Client: My target is part of human replication factor C subunit 1, and my binder is a nanobody.

Target: GSSGSSGKALGSKEIPKGAENCLEGLIFVITGVLESIERDEAKSLIERYGGKVTGNVSKKTNYLVMGRDSGQSKSDKAAALGTKIIDEDGLLNLIRTMPGKKSKYEIAVETE

Starting binder: EVQLVESGGGLVQAGGSLRLSCVASGITDGLIYMAWYRQPPGNERDWVATILRDLTLYADSVKGRFTVSRDNAKNTLYLQMNSLEPEDTATYYCWDRYRRIWGQGTLVTVSS

A model of the two together, with the target as the first chain:
């Protein structure tokens, strides 16, 4: 077995360029210490793409972004409400893959 | 060896502007993943701004007033600070996210 993930410091991961407003309509909660981005930086990133960050998990929350040393109460609440739980890689993948606010024509072209 | 050297700090009156520079030496790949942090006197180091390729991100406290940019031909990262407030007083550090290297810092003092 390898422990090669240890020692990865802040900034070790690339942050992808996402589509404009790709997170619009989505509500996030961030908990714990993220691997390669600051909590406030992650908040700004989500907001840059149209998302909203709140301090507490609620029925409106779409994603809980968990880092290390996260509090158990937020993860328990997310599980109880059926909130999707992702990590830093999951957040970055959402930004990479979510469609932006594109015209219907552009979306139709991509499907072919 | 890679080194980051900040400059451009000083004393400025509230409402004024400063441009900070961070010159990197020993770099051949350019300044792709960079950030500015600041440490107010007697406080923790706070994230200010990040530049990742084409993407710029800002802390809420500086949005609309600060602009991060870079000139890879000169291996230089810039922070343009406008509409400065006394609360912006801090030692400003550049951070190379990929190489995980801090500069030595440059002091900015904003008087009322």
């Amino acid at each position: 077995g390898s422990s090669g993930s240890s020692g990865k410091a802040l900034g070790s991961k690339e942050i992808p360029k996402g589509a404009e407003n790709c997170l619009e309509g989505l509500i996030f909660v961030i908990t714990g210490v993220l691997e390669s981005i600051e909590r406030d930086e992650a908040k700004s990133l989500i907001e840059r793409y149209g998302g909203k960050v709140t301090g507490n998990v609620s029925k409106k929350t779409n994603y809980l972004v968990m880092g290390r040393d996260s509090g158990q109460s937020k993860s328990d609440k997310a599980a109880a409400l059926g909130t999707k739980i992702i990590d830093e890689d999951g957040l970055l993948n959402l930004i990479r893959t979510m469609p932006g606010k594109k015209s219907k024509y552009e979306i139709a072209v991509e499907t072919e | 060896e890679v080194q980051l050297v900040e400059s451009g700090g000083g004393l400025v009156q509230a409402g004024g502007s400063l441009r900070l520079s961070c010159v990197a030496s020993g770099i051949t790949d350019g300044l792709i993943y960079m950030a500015w942090y600041r440490q107010p006197p007697g406080n923790e180091r706070d994230w200010v701004a990040t530049i990742l390729r084409d993407l710029t991100l800002y802390a809420d406290s500086v949005k609309g007033r600060f602009t991060v940019s870079r000139d890879n031909a000169k291996n230089t990262l810039y922070l343009q600070m406008n509409s400065l407030e006394p609360e912006d007083t801090a030692t400003y550090y550049c951070w190379d996210r990929y190489r995980r290297i801090w500069g030595q810092g440059t002091l900015v003092t904003v008087s009322s």

What is the site like?

Consultant: It combines a charged helical face, including target E41, S44 and R48, with loops around target I15 and E38. Numbering is sequential along each chain, with no antibody scheme. All structures and binding effects here are computed, not measured. The template means the best design so far.

Client: The first mutant has L to M at position 52 and L to H at position 57. These CDR2 leucines rest against target I15 and target S44, L45 and R48, respectively. How would binding shift?

Consultant: It would likely weaken, and no reliable pose emerges. Polar histidine may suit the helix less than leucine, but either edit could be responsible.

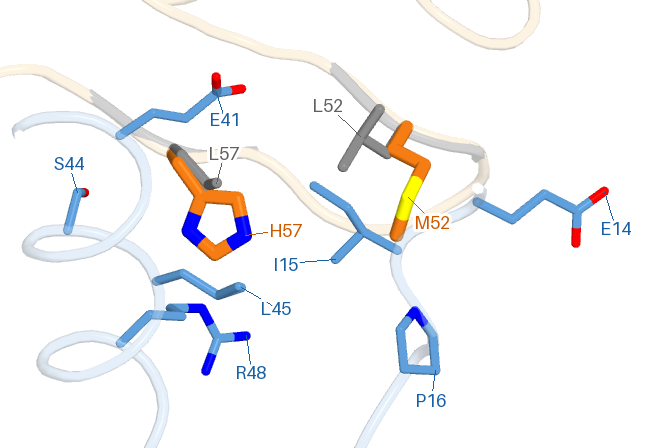
Binder edits L to M at 52 and L to H at 57 on the template's pose, near target I15 and L45, with old side chains gray, new ones orange and target residues blue. In every panel, a dashed line is a polar contact in that particular model; the text follows the consensus of the predictions, so the two can differ.

Client: Binder Y33 hydrogen-bonds to target E14, and binder L52 touches target I15. True or false: Y to T at position 33 with L to V at position 52 weakens binding.

Consultant: True, by prediction. Placement is uncertain, but the shorter side chains may fall short of the target loop.

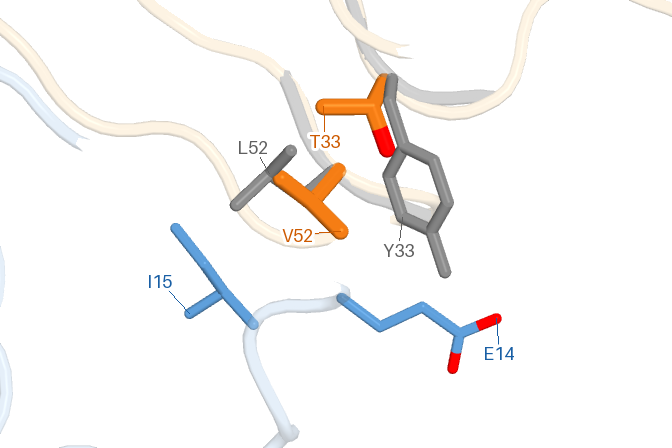
Y to T at 33 and L to V at 52, overlaid near target E14 and I15.

Client: Binder R97, in CDR3, touches target G11, hydrogen-bonds to the S36 backbone and salt-bridges E41. Rate R to S at position 97, plus L to F at position 52 beside target I15, for affinity.

Consultant: Negative, most likely. The new contacts are unresolved. Serine cannot form that salt bridge, though phenylalanine may also contribute.

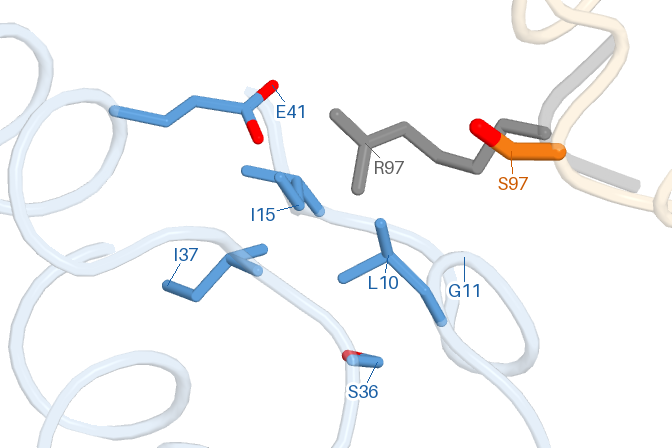
R to S at 97, overlaid near target S36 and E41.

Client: Binder L52 meets target I15, while binder Y98 grazes target G11. Does L to P at position 52 with Y to R at position 98 make a better binder?

Consultant: No, a worse one is predicted, without a dependable pose. Proline may distort CDR2, although its effect is not isolated.

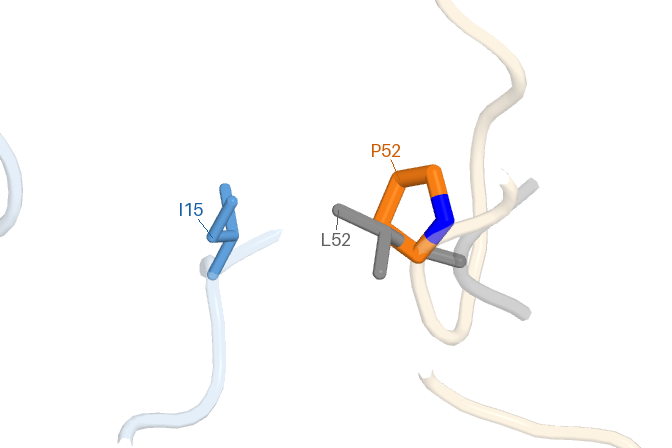
L to P at 52, overlaid near target I15.

Client: Binder T50 and R97 both bond to target E41. Does T to Y at position 50 with R to N at position 97 gain or lose affinity?

Consultant: It loses predicted affinity, and its position is unclear. Target E41 may be left poorly partnered, with one neighbor bulkier and the other uncharged.

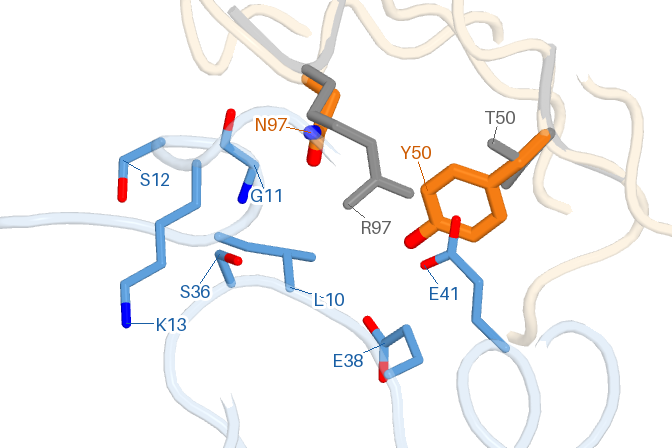
T to Y at 50 and R to N at 97, overlaid near target E38 and E41.

Client: Binder L55 and L57 both lean on target R48. Does L to F at position 55 with L to Q at position 57 enhance affinity?

Consultant: No, expect it diminished. The complex is poorly defined, but a ring and an amide may fit this helix less snugly than two leucines.

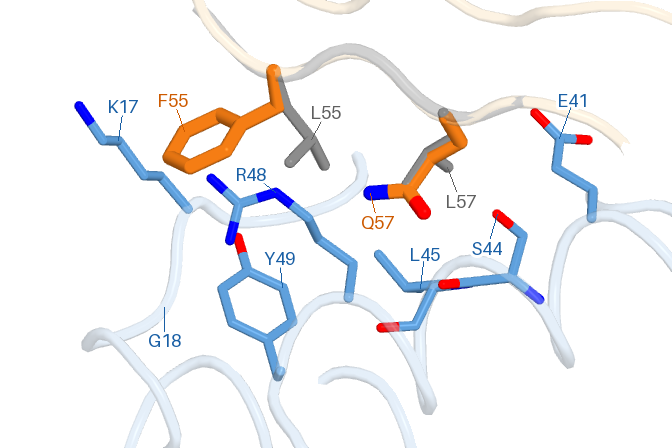
L to F at 55 and L to Q at 57, overlaid near target L45 and R48.

Client: How would binding shift with L to F at position 52 and L to R at position 55, where the leucines touch target I15 and R48?

Consultant: It would likely weaken, with no settled arrangement. The arginine might repel target R48, though phenylalanine could also be at fault.

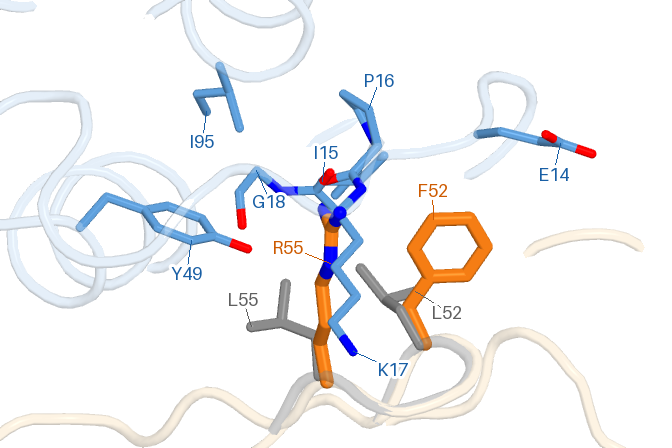
L to F at 52 and L to R at 55, overlaid near target I15 and K17.

Client: Binder R97 pairs with target E41, and binder R100 brushes target A9, L10 and S12. True or false: R to L at position 97 with R to Y at position 100 weakens binding.

Consultant: True, as modelled. No contacts can be trusted, but losing the charge facing target E41 is a plausible cause.

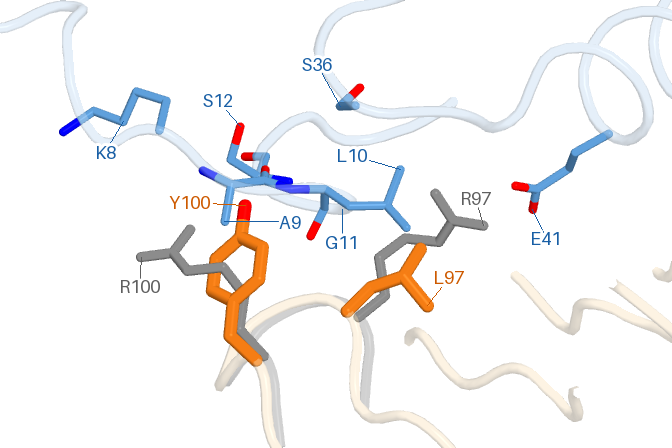
R to L at 97 and R to Y at 100, overlaid near target L10 and E41.

Client: Binder R53 salt-bridges target E14, and binder L57 lies against the helix. Rate R to P at position 53 with L to W at position 57.

Consultant: Negative for affinity, most likely, and the pose is doubtful. Proline gives up a charge pair and tryptophan may crowd the helix; either could matter.

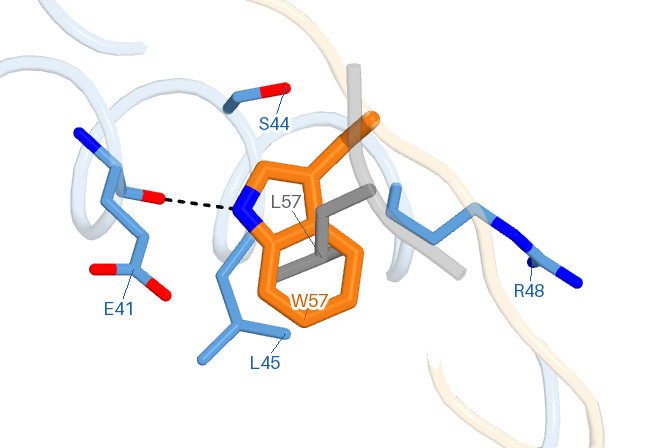
L to W at 57, near target S44, L45 and R48.

Client: Does R to K at position 97 alone, where arginine reaches target G11, S36 and E41, make a better binder?

Consultant: No, the prediction is worse, with no clear placement. Lysine keeps the charge, so arginine's reach and extra hydrogen bonding may matter in this setting. The starting design remains the template.

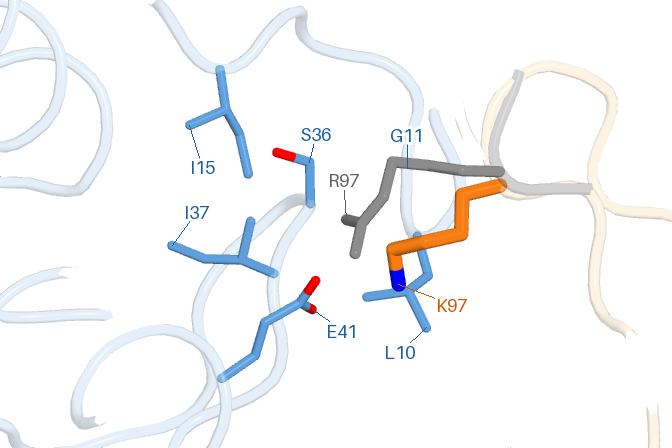
R to K at 97, overlaid near target G11, S36 and E41.

Client: Take L to R at position 52 and Y to R at position 98, replacing the contact with target I15 and the faint one with G11. Does this mutant gain or lose affinity?

Consultant: It gains predicted affinity and becomes the template. Binder R52 hydrogen-bonds to the target I15 backbone, binder R98 has no steady partner, and binder Y33 loses its bond to target E14. The new backbone bond may help, but the edits cannot be separated.

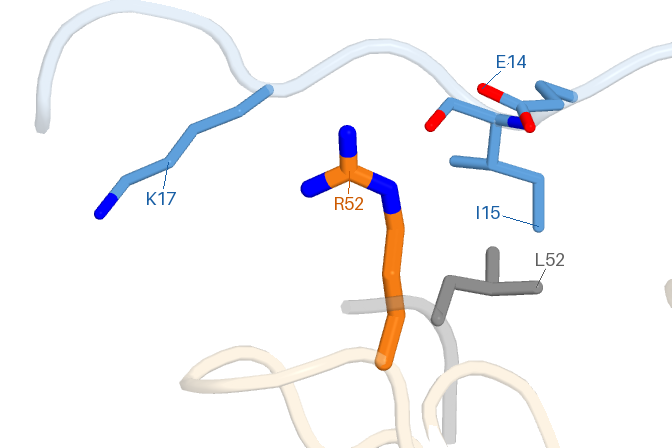
L to R at 52, near target E14, I15 and K17.

Client: Does R to Y at position 52, replacing that partner of the target I15 backbone, enhance affinity over the template?

Consultant: Yes, computed affinity is enhanced, and the edit carries forward. Binder Y52 lies against target E14 and I15. Target I15 also gains contact with binder L55, while losing a backbone hydrogen bond to binder Y33. The broad ring probably covers this loop better.

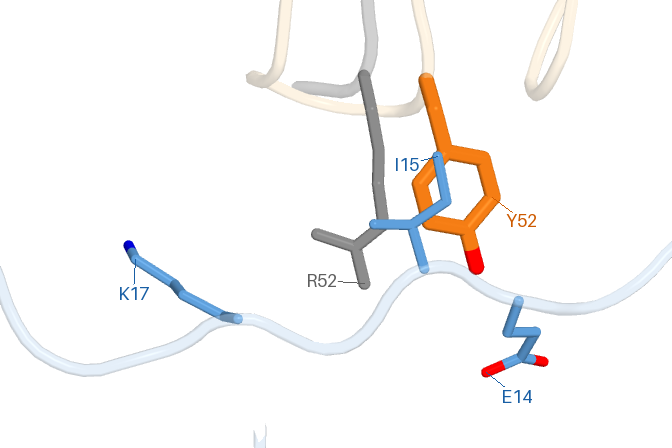
R to Y at 52, near target E14, I15 and K17.

Client: Binder R97 still bonds to target S36 and E41. How would binding shift with R to D at position 97?

Consultant: It would likely weaken greatly, leaving no credible pose. Aspartate presumably repels target E41.

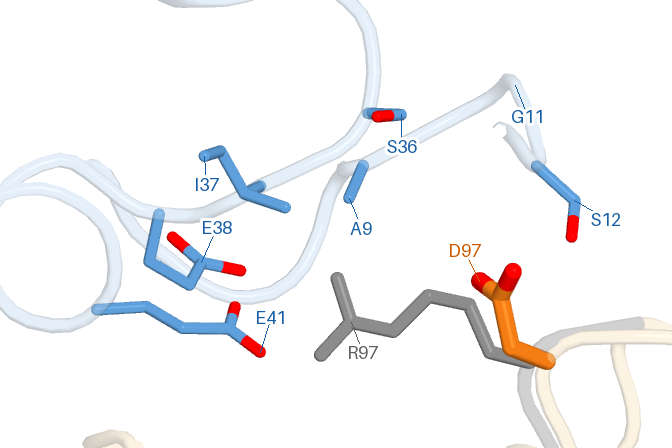
R to D at 97, overlaid near target S36, E38 and E41.

Client: Binder R100 now hydrogen-bonds to the target L10 backbone. True or false: R to F at position 100, with R to Y at position 97 opposite target E41, weakens binding.

Consultant: True, and by a large predicted margin. The geometry is uncertain, but neither ring supplies a positive charge, and phenylalanine's cannot donate a hydrogen bond, which may explain it.

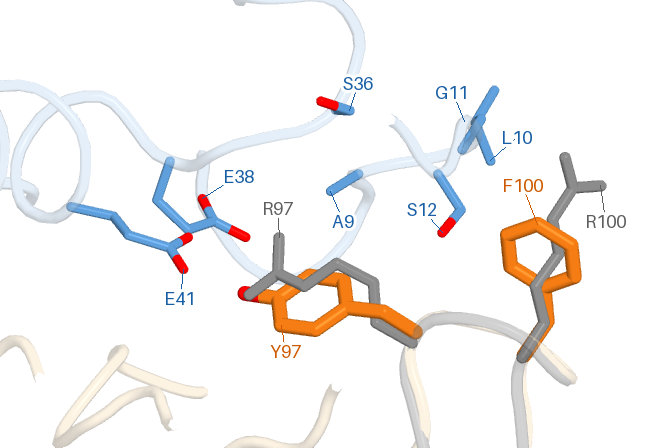
R to Y at 97 and R to F at 100, overlaid near target L10 and E41.

Client: Rate L to F at position 57, which touches target S44 and L45, with R to V at position 97, which holds target S36 and E41.

Consultant: Strongly negative for affinity, most likely, with no convincing placement. Losing the salt bridge could account for it, and the ring may add crowding.

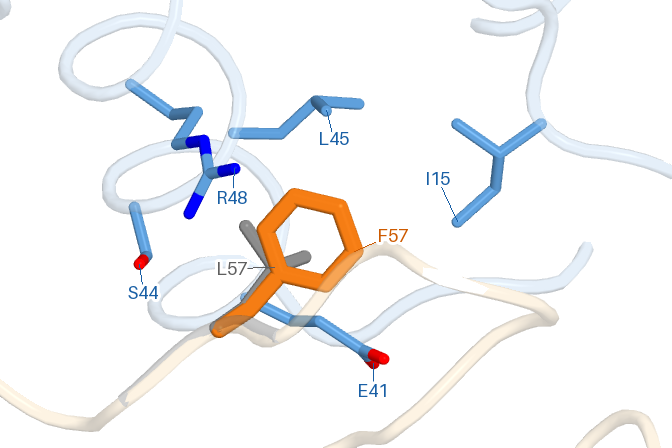
L to F at 57, overlaid near target S44, L45 and R48.

Client: Binder R97 holds target S36 and E41, while binder R98 skims target S12. Does R to K at position 97 with R to N at position 98 make a better binder?

Consultant: Yes, it is predicted to, so both edits stay. Binder K97 keeps the salt bridge to target E41 but lacks the S36 bond. Target S12 gains a hydrogen bond from binder N98 and contact with binder Y33. Lysine alone fares worse in the starting design, so binder N98 or Y52 may be what makes it acceptable.

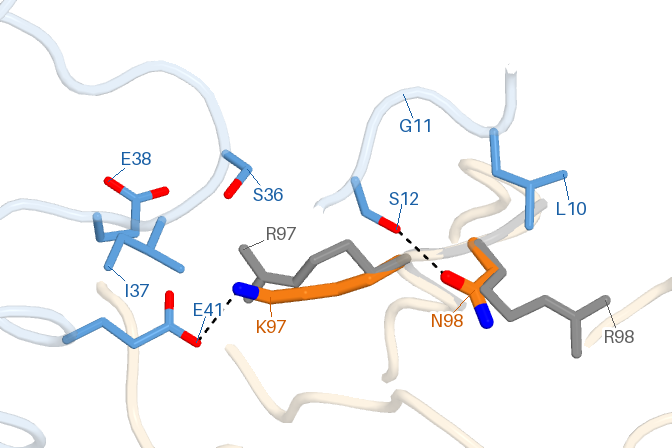
R to K at 97 and R to N at 98, near target S12 and E41.

Client: Which design is best overall?

Consultant: That last mutant: EVQLVESGGGLVQAGGSLRLSCVASGITDGLIYMAWYRQPPGNERDWVATIYRDLTLYADSVKGRFTVSRDNAKNTLYLQMNSLEPEDTATYYCWDKNRRIWGQGTLVTVSS

It carries L to Y at position 52, R to K at position 97 and Y to N at position 98. It is predicted to be far better than the start, with moderate confidence in its interface.

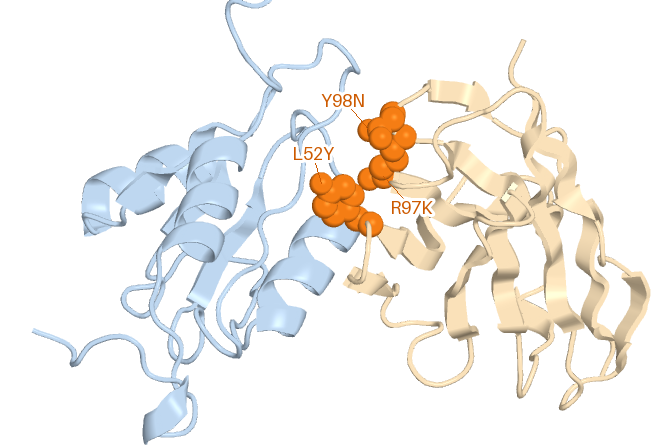
The final complex, with the target pale blue, the binder pale orange and changed side chains as orange spheres.

Client: What does this target want from a binder?

Consultant: The predictions favor a positive side chain at binder position 97 and a small hydrogen-bonding one at 50, both facing target E41. They favor tyrosine at 52 against target E14 and I15, leucines at 55 and 57 along the helix and, alongside lysine at 97, asparagine at 98 for target S12.

The binder framework contributes too, though it is untested here: Y37 bonds to target E38, W47 covers the helix, and D60 and K63 pair with target K43 and E47.

The predictions argue most against an acidic or uncharged residue at 97. Prolines in CDR2 and polar or bulky replacements at 55 and 57 also look unfavorable, although that evidence comes only from paired edits.